The target is a putative bacterial pre-16S rRNA nuclease.

Target sequence: MHADPPRSPLAERPRVLGVDPGARRVGLAVSDPLGLTAQGLETFVRGRGSLLAHLEALARDYALERVVVGLPRRLDGGEGDAAASARQLAARIATALGLPVELWDERLTSAAAQRAFPAGSRKDWDRLAAVFILQSWLDARAGTEPEASA

Starting nanobody, numbered sequentially along the chain: QVQLQESGGGLVQAGGSLRLSCAASGRTSNIYATGWFRQAPGKEREFVATVSWSNGNTVYADFVKGRFTLSRDNAKNMVYLQMNSLKPEDTAVYYCGASLISGIPWRPGDYQYWGQGTQVTVSS

Predicted structure:
């Protein structure tokens, strides 16, 4: 017997990529097929190939619909040089991939990832930061969507 | 793919008004912002105004504040630029652009899709 997937709110969702921008290392995460949790991907190290080519491959492999890029704000909520760099990267991603890019106010840092996984390496912390960025976005989306009937 | 179509341009006397429209079609759910730019002969494309589709926030270039008003109709995927108190210096081709980046982008490089433009000519 074959049961077709139900037409419930738990049907598969298009995938979303989370990006923690950095000067040398770029943290990456992808949403699960249900759009509920963020899953870490291998951290990209700049200078070992093209970041945009890598992101294009991820967009194909996961059939991405959207990219979320962390927007690092200072503790007072203002924006500095890191935020300007994140905005520039977002524009390059949007142009290269043709996908919507959402800049997401991010309070998590590599330091926050280090506190959450103190035994981790720098690549682990970058990956966790990307997971925190994407998870925060996924949670916010879930809170604003109308609930479907069971 | 997003397609943009401008309309509403034309010839008007100084002091007059025009209302430009930008209609978006295609994958419009991906658009975060629609902006207006203008280009006079021999000049670079210049930012005029932009509006976010998510929250309606608008930004205007300093030279057009108080004369131009940007509004949107999300149900119709339309953005309007009401231009009042027009001056001969406003003569240009006006382009609408759509940005896939959240926030309020103001540089031409932040826009991934463009319309063909509509001519506005303001005579003295």
């Amino acid at each position: 017997m074959h049961a077709d997937p139900p037409r419930s709110p738990l049907a598969e969702r298009p995938r979303v990529l989370g990006v923690d921008p950095g000067a040398r290392r770029v943290g990456l995460a992808v949403s699960d097929p249900l759009g509920l949790t963020a899953q870490g991907l291998e951290t990209f190290v700049r200078g070992r190939g093209s970041l945009l080519a890598h992101l294009e491959a991820l967009a194909r492999d996961y059939a991405l619909e959207r990219v979320v890029v962390g927007l690092p704000r200072r503790l007072d909520g203002g924006e500095g040089d890191a935020a300007a760099s994140a905005r520039q990267l977002a524009a390059r991603i949007a142009t290269a991939l043709g996908l919507p890019v959402e800049l997401w106010d991010e309070r998590l840092t590599s330091a926050a990832a280090q506190r959450a996984f103190p035994a981790g390496s720098r690549k682990d912390w970058d990956r966790l930061a990307a997971v925190f960025i994407l998870q925060s976005w996924l949670d916010a989306r879930a809170g604003t969507e109308p609930e479907a009937s069971a | 793919q997003v397609q943009l179509q401008e309309s509403g341009g034309g010839l008007v006397q100084a002091g007059g008004s025009l209302r430009l429209s930008c209609a978006a079609s295609g994958r419009t759910s991906n658009i975060y912002a629609t902006g207006w730019f203008r280009q006079a002969p021999g000049k670079e494309r210049e930012f005029v105004a932009t509006v976010s589709w998510s929250n309606g926030n608008t930004v205007y270039a300093d030279f057009v504040k108080g004369r131009f008003t940007l509004s949107r109709d999300n149900a119709k995927n339309m953005v309007y630029l009401q231009m009042n108190s027009l001056k001969p210096e406003d003569t240009a081709v006006y382009y609408c652009g759509a940005s896939l980046i959240s926030g309020i982008p103001w540089r031409p490089g932040d826009y991934q899709y463009w319309g063909q433009g509509t001519q506005v000519t303001v005579s003295s």

All structures and binding outcomes here are computed predictions, and none has been checked by experiment.

## Round 1

What does L100P+D110N, in the binder's CDR3, do to the starting design?

Prediction: Computed binding goes down. Binder L100 lies against target G98 and L99 and forms a backbone hydrogen bond with target V101, while binder D110 only grazes target A91. The variant has no reliable placement. Proline lacks a backbone NH and could disturb the pairing, but either replacement may be responsible.

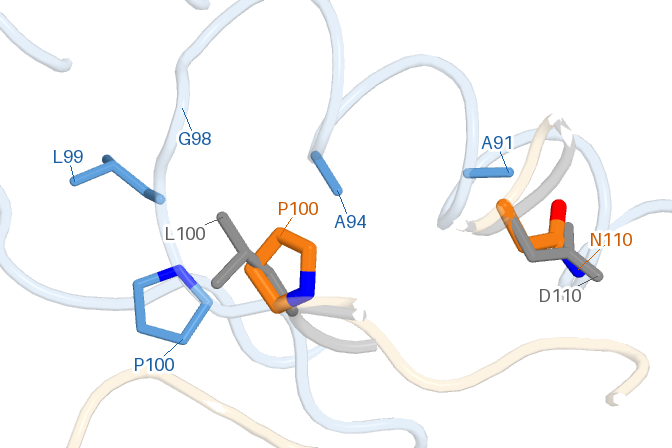
L100P+D110N on the earlier pose near target A91, G98 and L99, with old side chains gray, new ones orange and target residues blue. Dashes in these pictures mark polar contacts in a single prediction; a bond that most other predictions lack is treated as absent in the text.

## Round 2

How does D110T fare alone?

Prediction: It is expected to hurt badly. The model can no longer position the binder with confidence, which the loss of a faint contact with target A91 does not explain. The aspartate may help hold CDR3 in shape.

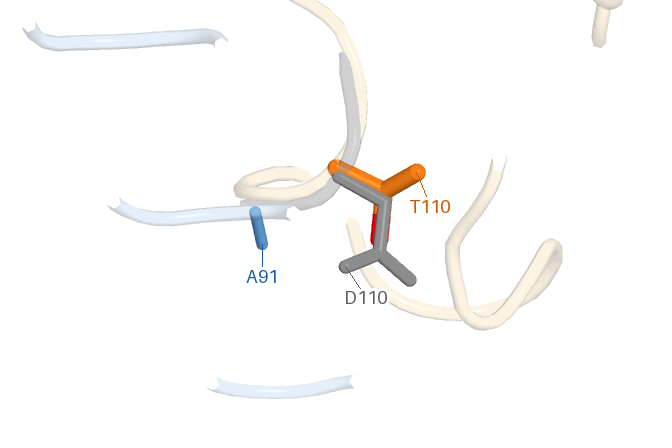
D110T laid onto the earlier pose, beside target A91.

## Round 3

What follows from Y32K+G109S, in CDR1 and CDR3?

Prediction: The predicted effect is strongly negative. Binder Y32 hydrogen-bonds to target R66 and E102 and rests on target P100, V101 and E102, whereas binder G109 has no consistent contact. No dependable pose emerges. Losing the ring is a plausible cause, though this pair cannot establish it.

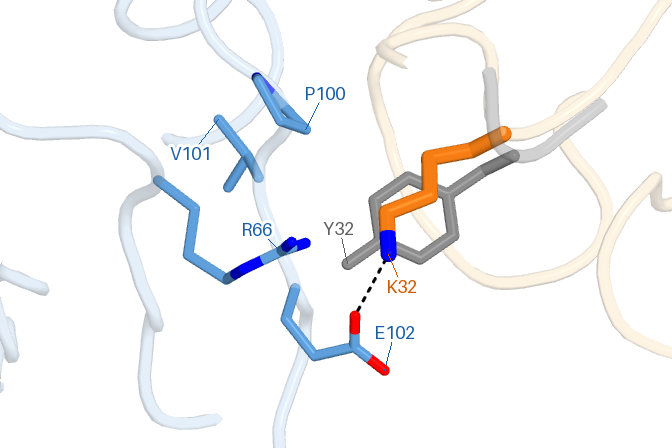
Y32K with target R66, P100, V101 and E102.

## Round 4

What happens with Y32K by itself?

Prediction: Predicted binding is greatly reduced, again with no settled pose, so this replacement does harm without G109S. Lysine could in principle pair with target E102, but it also brings positive charge near R66. Its flexible chain is probably a poor substitute for a flat ring on target P100.

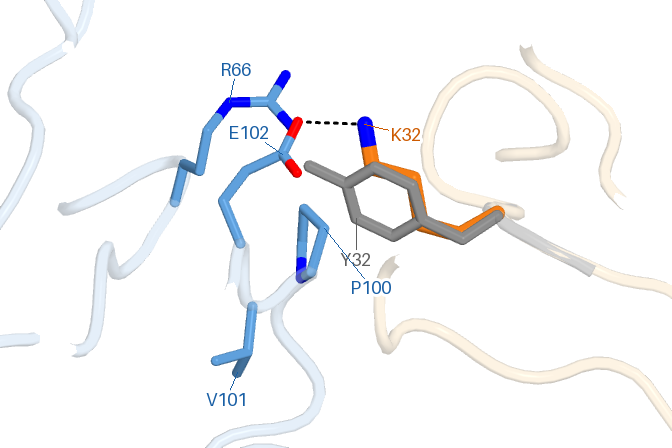
Y32K shown against target R66, P100 and E102.

## Round 5

How does Y32I+Q112I compare with the starting design?

Prediction: It is far less likely to bind, by the model, and its placement is uncertain. Isoleucine keeps binder position 32 hydrophobic but has neither ring nor hydroxyl. In CDR3, a branched side chain also replaces Q112, which lies on A94 and T95 of the target's helix. The two effects cannot be separated.

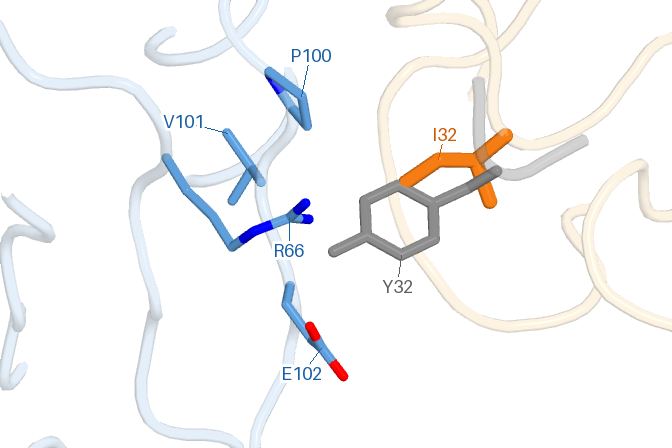
Y32I beside target R66, P100, V101 and E102.

## Round 6

What is the effect of Y32N+S102H?

Prediction: Computed binding drops sharply, and no convincing complex forms. Binder S102, in CDR3, sits along a target strand, pairing backbones with V101, touching E102 and hydrogen-bonding to the backbone of L103. Histidine may be too bulky there, while asparagine at binder position 32 offers much less packing surface than tyrosine. Either could account for the drop.

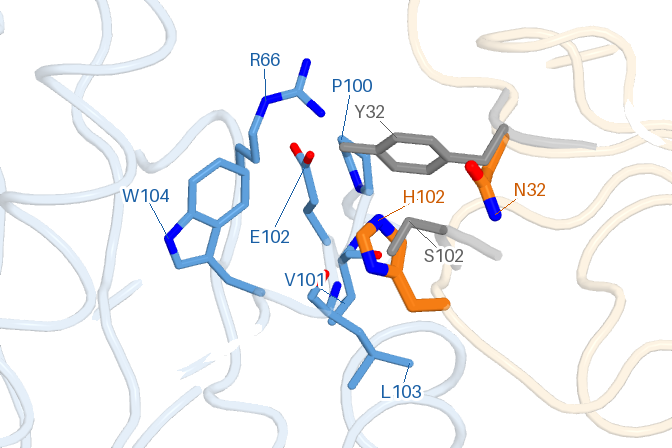
Y32N+S102H on the earlier pose, with target R66 and P100 through W104.

## Round 7

Where does Y32Q+D110V leave the binder?

Prediction: The pair is expected to hurt considerably. Glutamine can hydrogen-bond but cannot reproduce the tyrosine's flat face on target P100, and valine removes the binder's aspartate near target A91. The pose is undetermined. Both positions have proved sensitive alone, so neither takes sole blame.

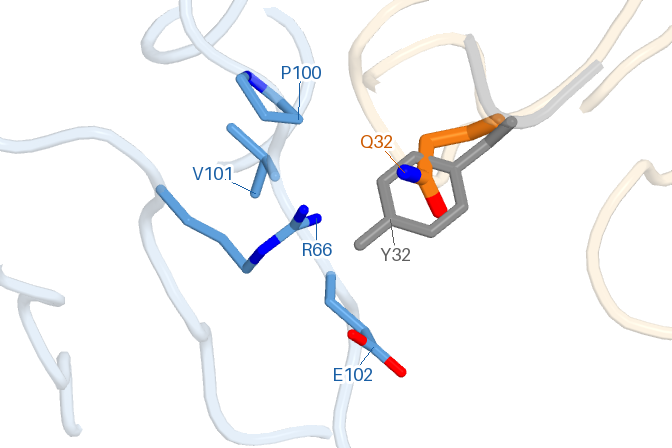
Y32Q laid onto the earlier pose, near target R66, P100 and E102.

## Round 8

What does L100G+S102F do in CDR3?

Prediction: Predicted binding falls a long way, with no trustworthy pose. Both binder residues normally pair with the backbone of target V101. Glycine removes the side chain covering target G98 and L99 and adds flexibility, while phenylalanine puts a large ring where serine bonds to the backbone of target L103. Either might unsettle the pairing.

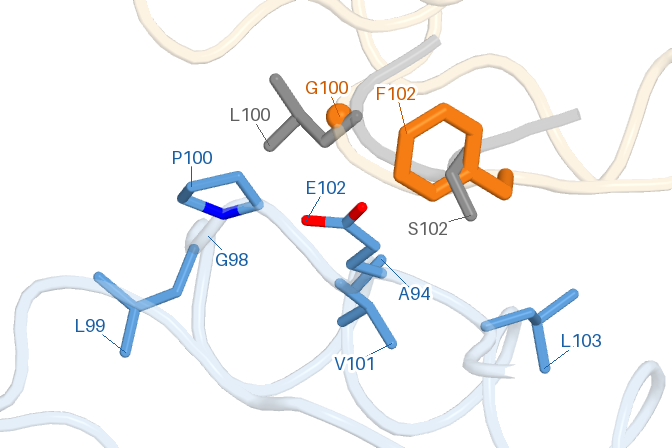
L100G+S102F on the earlier pose, along target G98 through L103.

## Round 9

How does the binder respond to Y32F+I101L?

Prediction: Computed binding goes up, and this becomes the working design. Binder F32 gives up the tyrosine's hydrogen bonds and its contact with target V101, yet still rests on P100 and E102. This suggests that the ring matters more than the hydroxyl. Binder L101, in CDR3, keeps the isoleucine's contacts with target A90, A91 and A94 and touches V101 instead of L103. Leucine may suit this nonpolar patch between helix and strand, though the gain belongs to the pair.

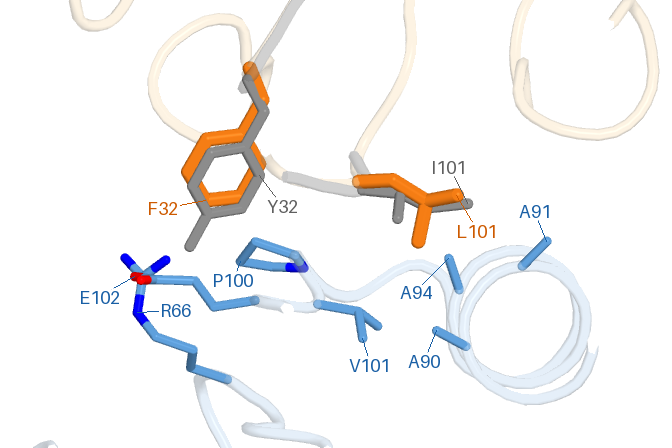
Y32F+I101L with target R66, A90, A91, A94 and P100 through E102.

## Round 10

What does L101H+Y113F, in CDR3, do to the working design?

Prediction: The predicted effect is negative. The binder adopts a different pose, with H101 against target P72 and R73, away from the leucine's patch. Binder Y113 only brushes target G98, and F113 makes no lasting contact. The more polar histidine may be a poor match for the alanine-rich surface, although it is not tested alone.

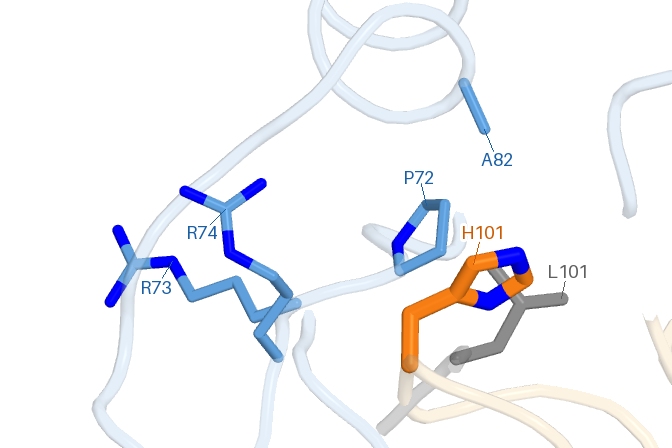
L101H near target P72, R73, R74 and A82, with the old binder laid onto the new pose.

## Round 11

What comes of N30Y, in CDR1?

Prediction: Predicted binding is improved, and N30Y joins the working design. Binder N30 touches only target P100. Tyrosine keeps that contact, extends over target L99 and hydrogen-bonds to E65. Its ring and hydroxyl appear well matched to a spot where nonpolar loop residues lie beside an acidic one.

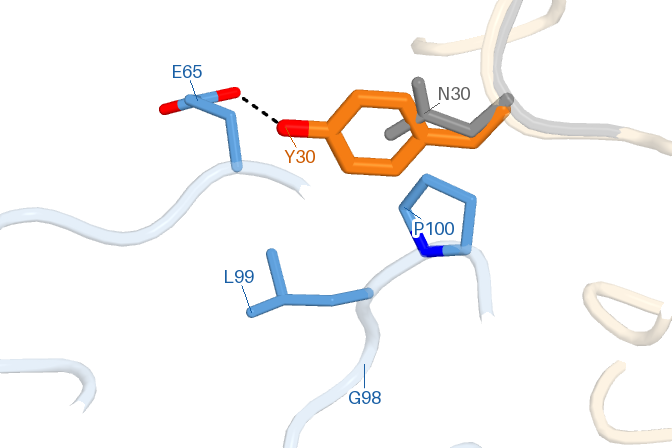
N30Y with target E65, G98, L99 and P100.

## Round 12

How does F32W+Q112T compare with the working design?

Prediction: The variant is much less likely to bind, by the model. Binder W32 still touches target E102 but loses P100, so the larger ring may fit poorly. Binder T112 gains a hydrogen bond to target T95 but loses the glutamine's contact with A94. Whichever change matters more, a new hydrogen bond does not guarantee a better interface.

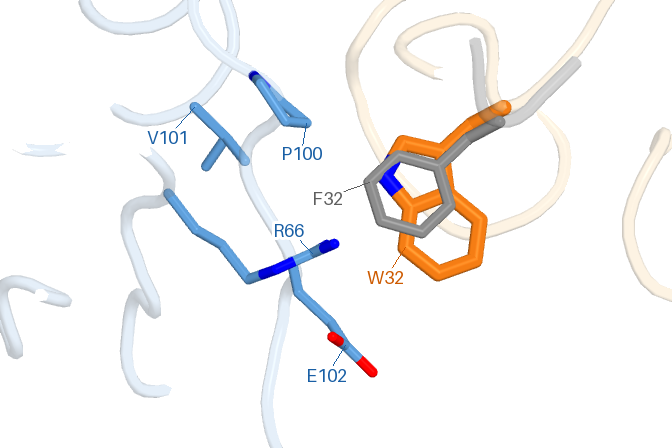
F32W beside target R66, P100, V101 and E102.

## Round 13

What is the effect of Q112A+Y113R, in CDR3?

Prediction: The pair is expected to help, and both replacements are carried forward. Binder A112 touches target A94 and T95 just as glutamine does, so a methyl group seems sufficient. Binder R113 exchanges the tyrosine's glancing contact with target G98 for a hydrogen bond to the backbone of T95, where a helix-end carbonyl could suit arginine. In CDR1, binder R27 also gains a salt bridge to target E65. Neither replacement can be credited separately.

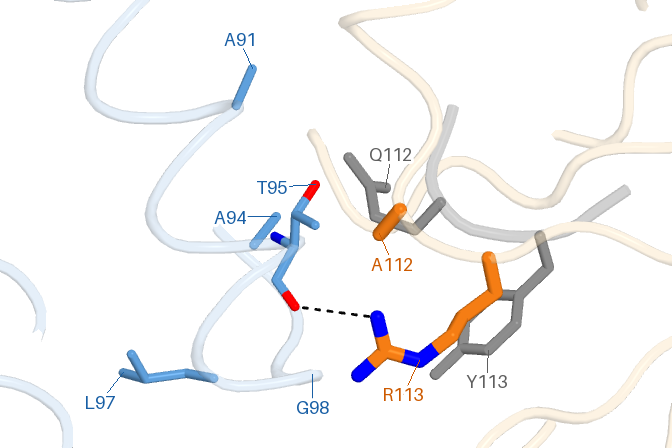
Q112A+Y113R with target A91, A94, T95, L97 and G98.

## Round 14

What happens with Y30K+F32K in CDR1?

Prediction: Computed binding goes down steeply, and the model finds no credible arrangement. The replacements remove both binder rings from target P100, along with the tyrosine's hydrogen bond to E65. Nearby target glutamates might seem to invite lysines, but charge apparently cannot stand in for this packing, in line with round 4.

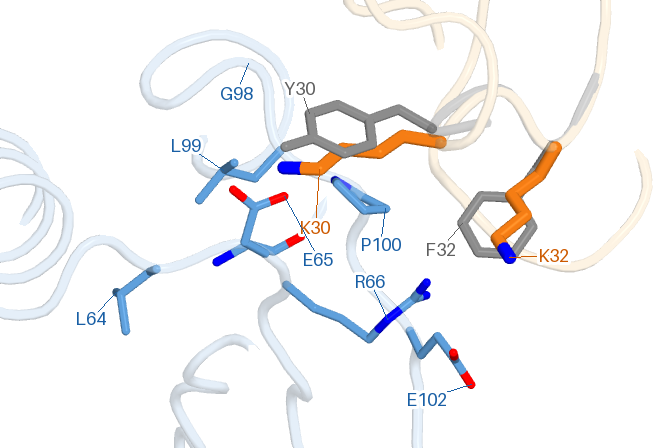
Y30K+F32K on the earlier pose, near target E65, R66, L99, P100 and E102.

## Round 15

How does F32Y+L101I, which restores two starting residues, fare?

Prediction: Predicted binding is essentially unchanged, and the working design keeps F32 and L101. Binder Y32 regains a hydrogen bond to target R66 and stays on P100 but loses E102. Binder I101 retains target A90 and A91 without the contacts to V101 and L103 that leucine now makes. The changes may offset each other, or the advantage seen in round 9 may depend on the surrounding residues.

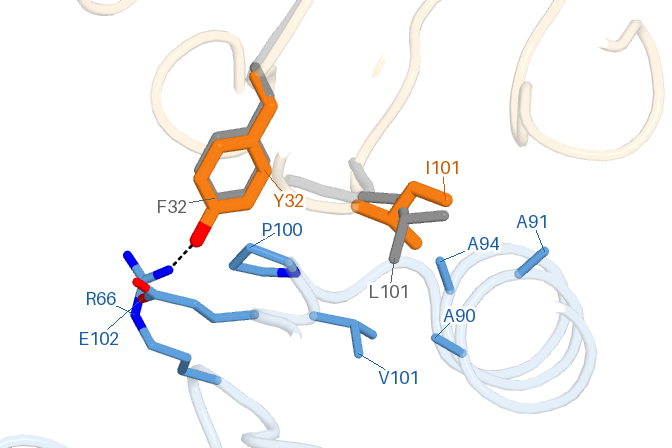
F32Y+L101I with target R66, A90, A91 and P100 through E102.

## Round 16

What does Y30N+L100I do?

Prediction: The predicted effect is heavily negative, leaving the pose unresolved. Reverting binder Y30 removes the side chain that reaches target E65 and L99, but earlier designs hold a pose with N30. That casts suspicion on binder I100, whose branch near the backbone might disturb the fit against target G98, L99 and V101. It is not tested separately.

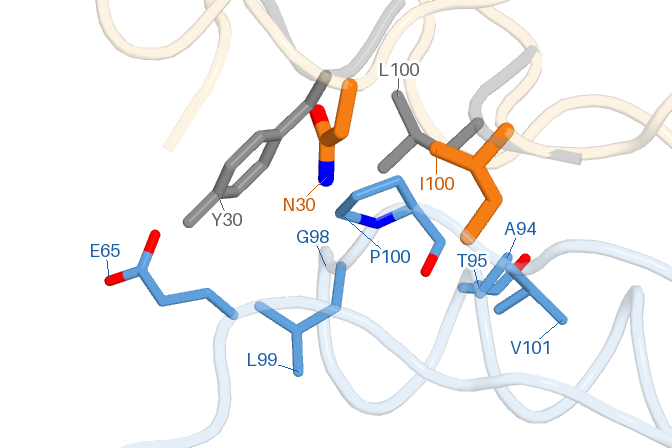
Y30N+L100I on the earlier pose, near target E65 and G98 through V101.

## Round 17

What follows from L101F alone?

Prediction: It is expected to hurt. Binder F101 keeps contact with target A90, A91 and V101 but loses L103. Farther along CDR3, A112 loses target A94 and R113 loses its hydrogen bond to the backbone of T95. The ring may be too bulky for this patch, shifting the loop away from the helix.

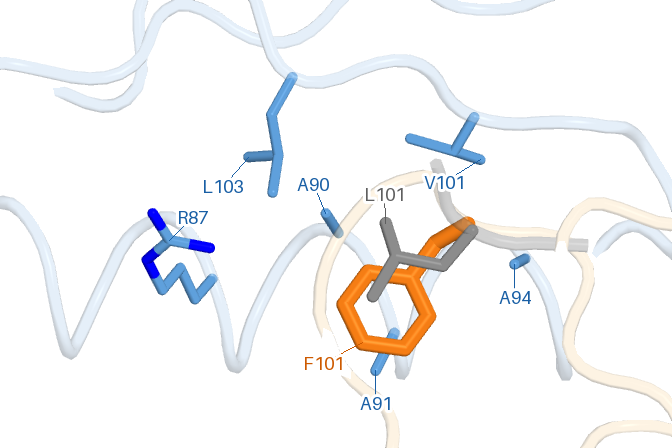
L101F with target R87, A90, A91, A94, V101 and L103.

## What the predictions favor

The best design overall is the working design from round 13, carrying N30Y+Y32F+I101L+Q112A+Y113R. Its interface is modelled with confidence, and its predicted binding is far better than that of the start.

Final sequence: QVQLQESGGGLVQAGGSLRLSCAASGRTSYIFATGWFRQAPGKEREFVATVSWSNGNTVYADFVKGRFTLSRDNAKNMVYLQMNSLKPEDTAVYYCGASLLSGIPWRPGDYARWGQGTQVTVSS

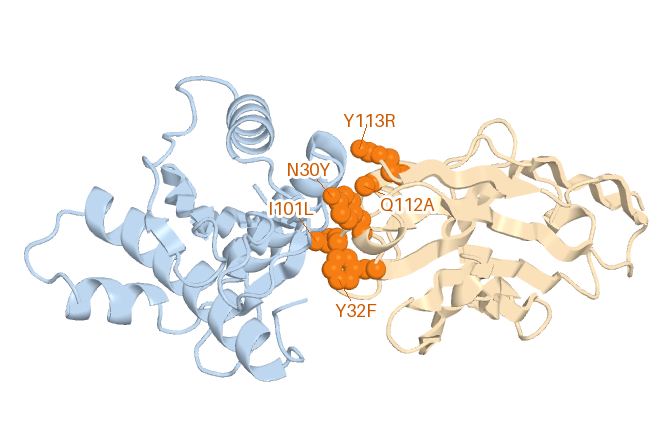
The final complex, with the target pale blue, the binder pale orange and the side chains that differ from the start as orange spheres.

The predictions favor a binder whose CDR3 pairs with the target's backbone at V101, using binder L100 and S102. Between them, position 101 suits a medium aliphatic side chain, leucine or isoleucine, against target A90 and A91. Small A112 and hydrogen-bonding R113 work together on the helix around target T95.

In CDR1, the model prefers rings over target P100: tyrosine at binder position 30, which also reaches target E65, and phenylalanine or tyrosine at 32. Binder R27 adds a salt bridge to the same E65.

The clearest things to avoid are lysine at binder position 32, phenylalanine at 101 and threonine at 110, where aspartate seems important despite minimal contact. Other residues tried at 32, histidine at 101 and all changes to binder L100 or S102 fare poorly only as tested in pairs, so those warnings are less certain.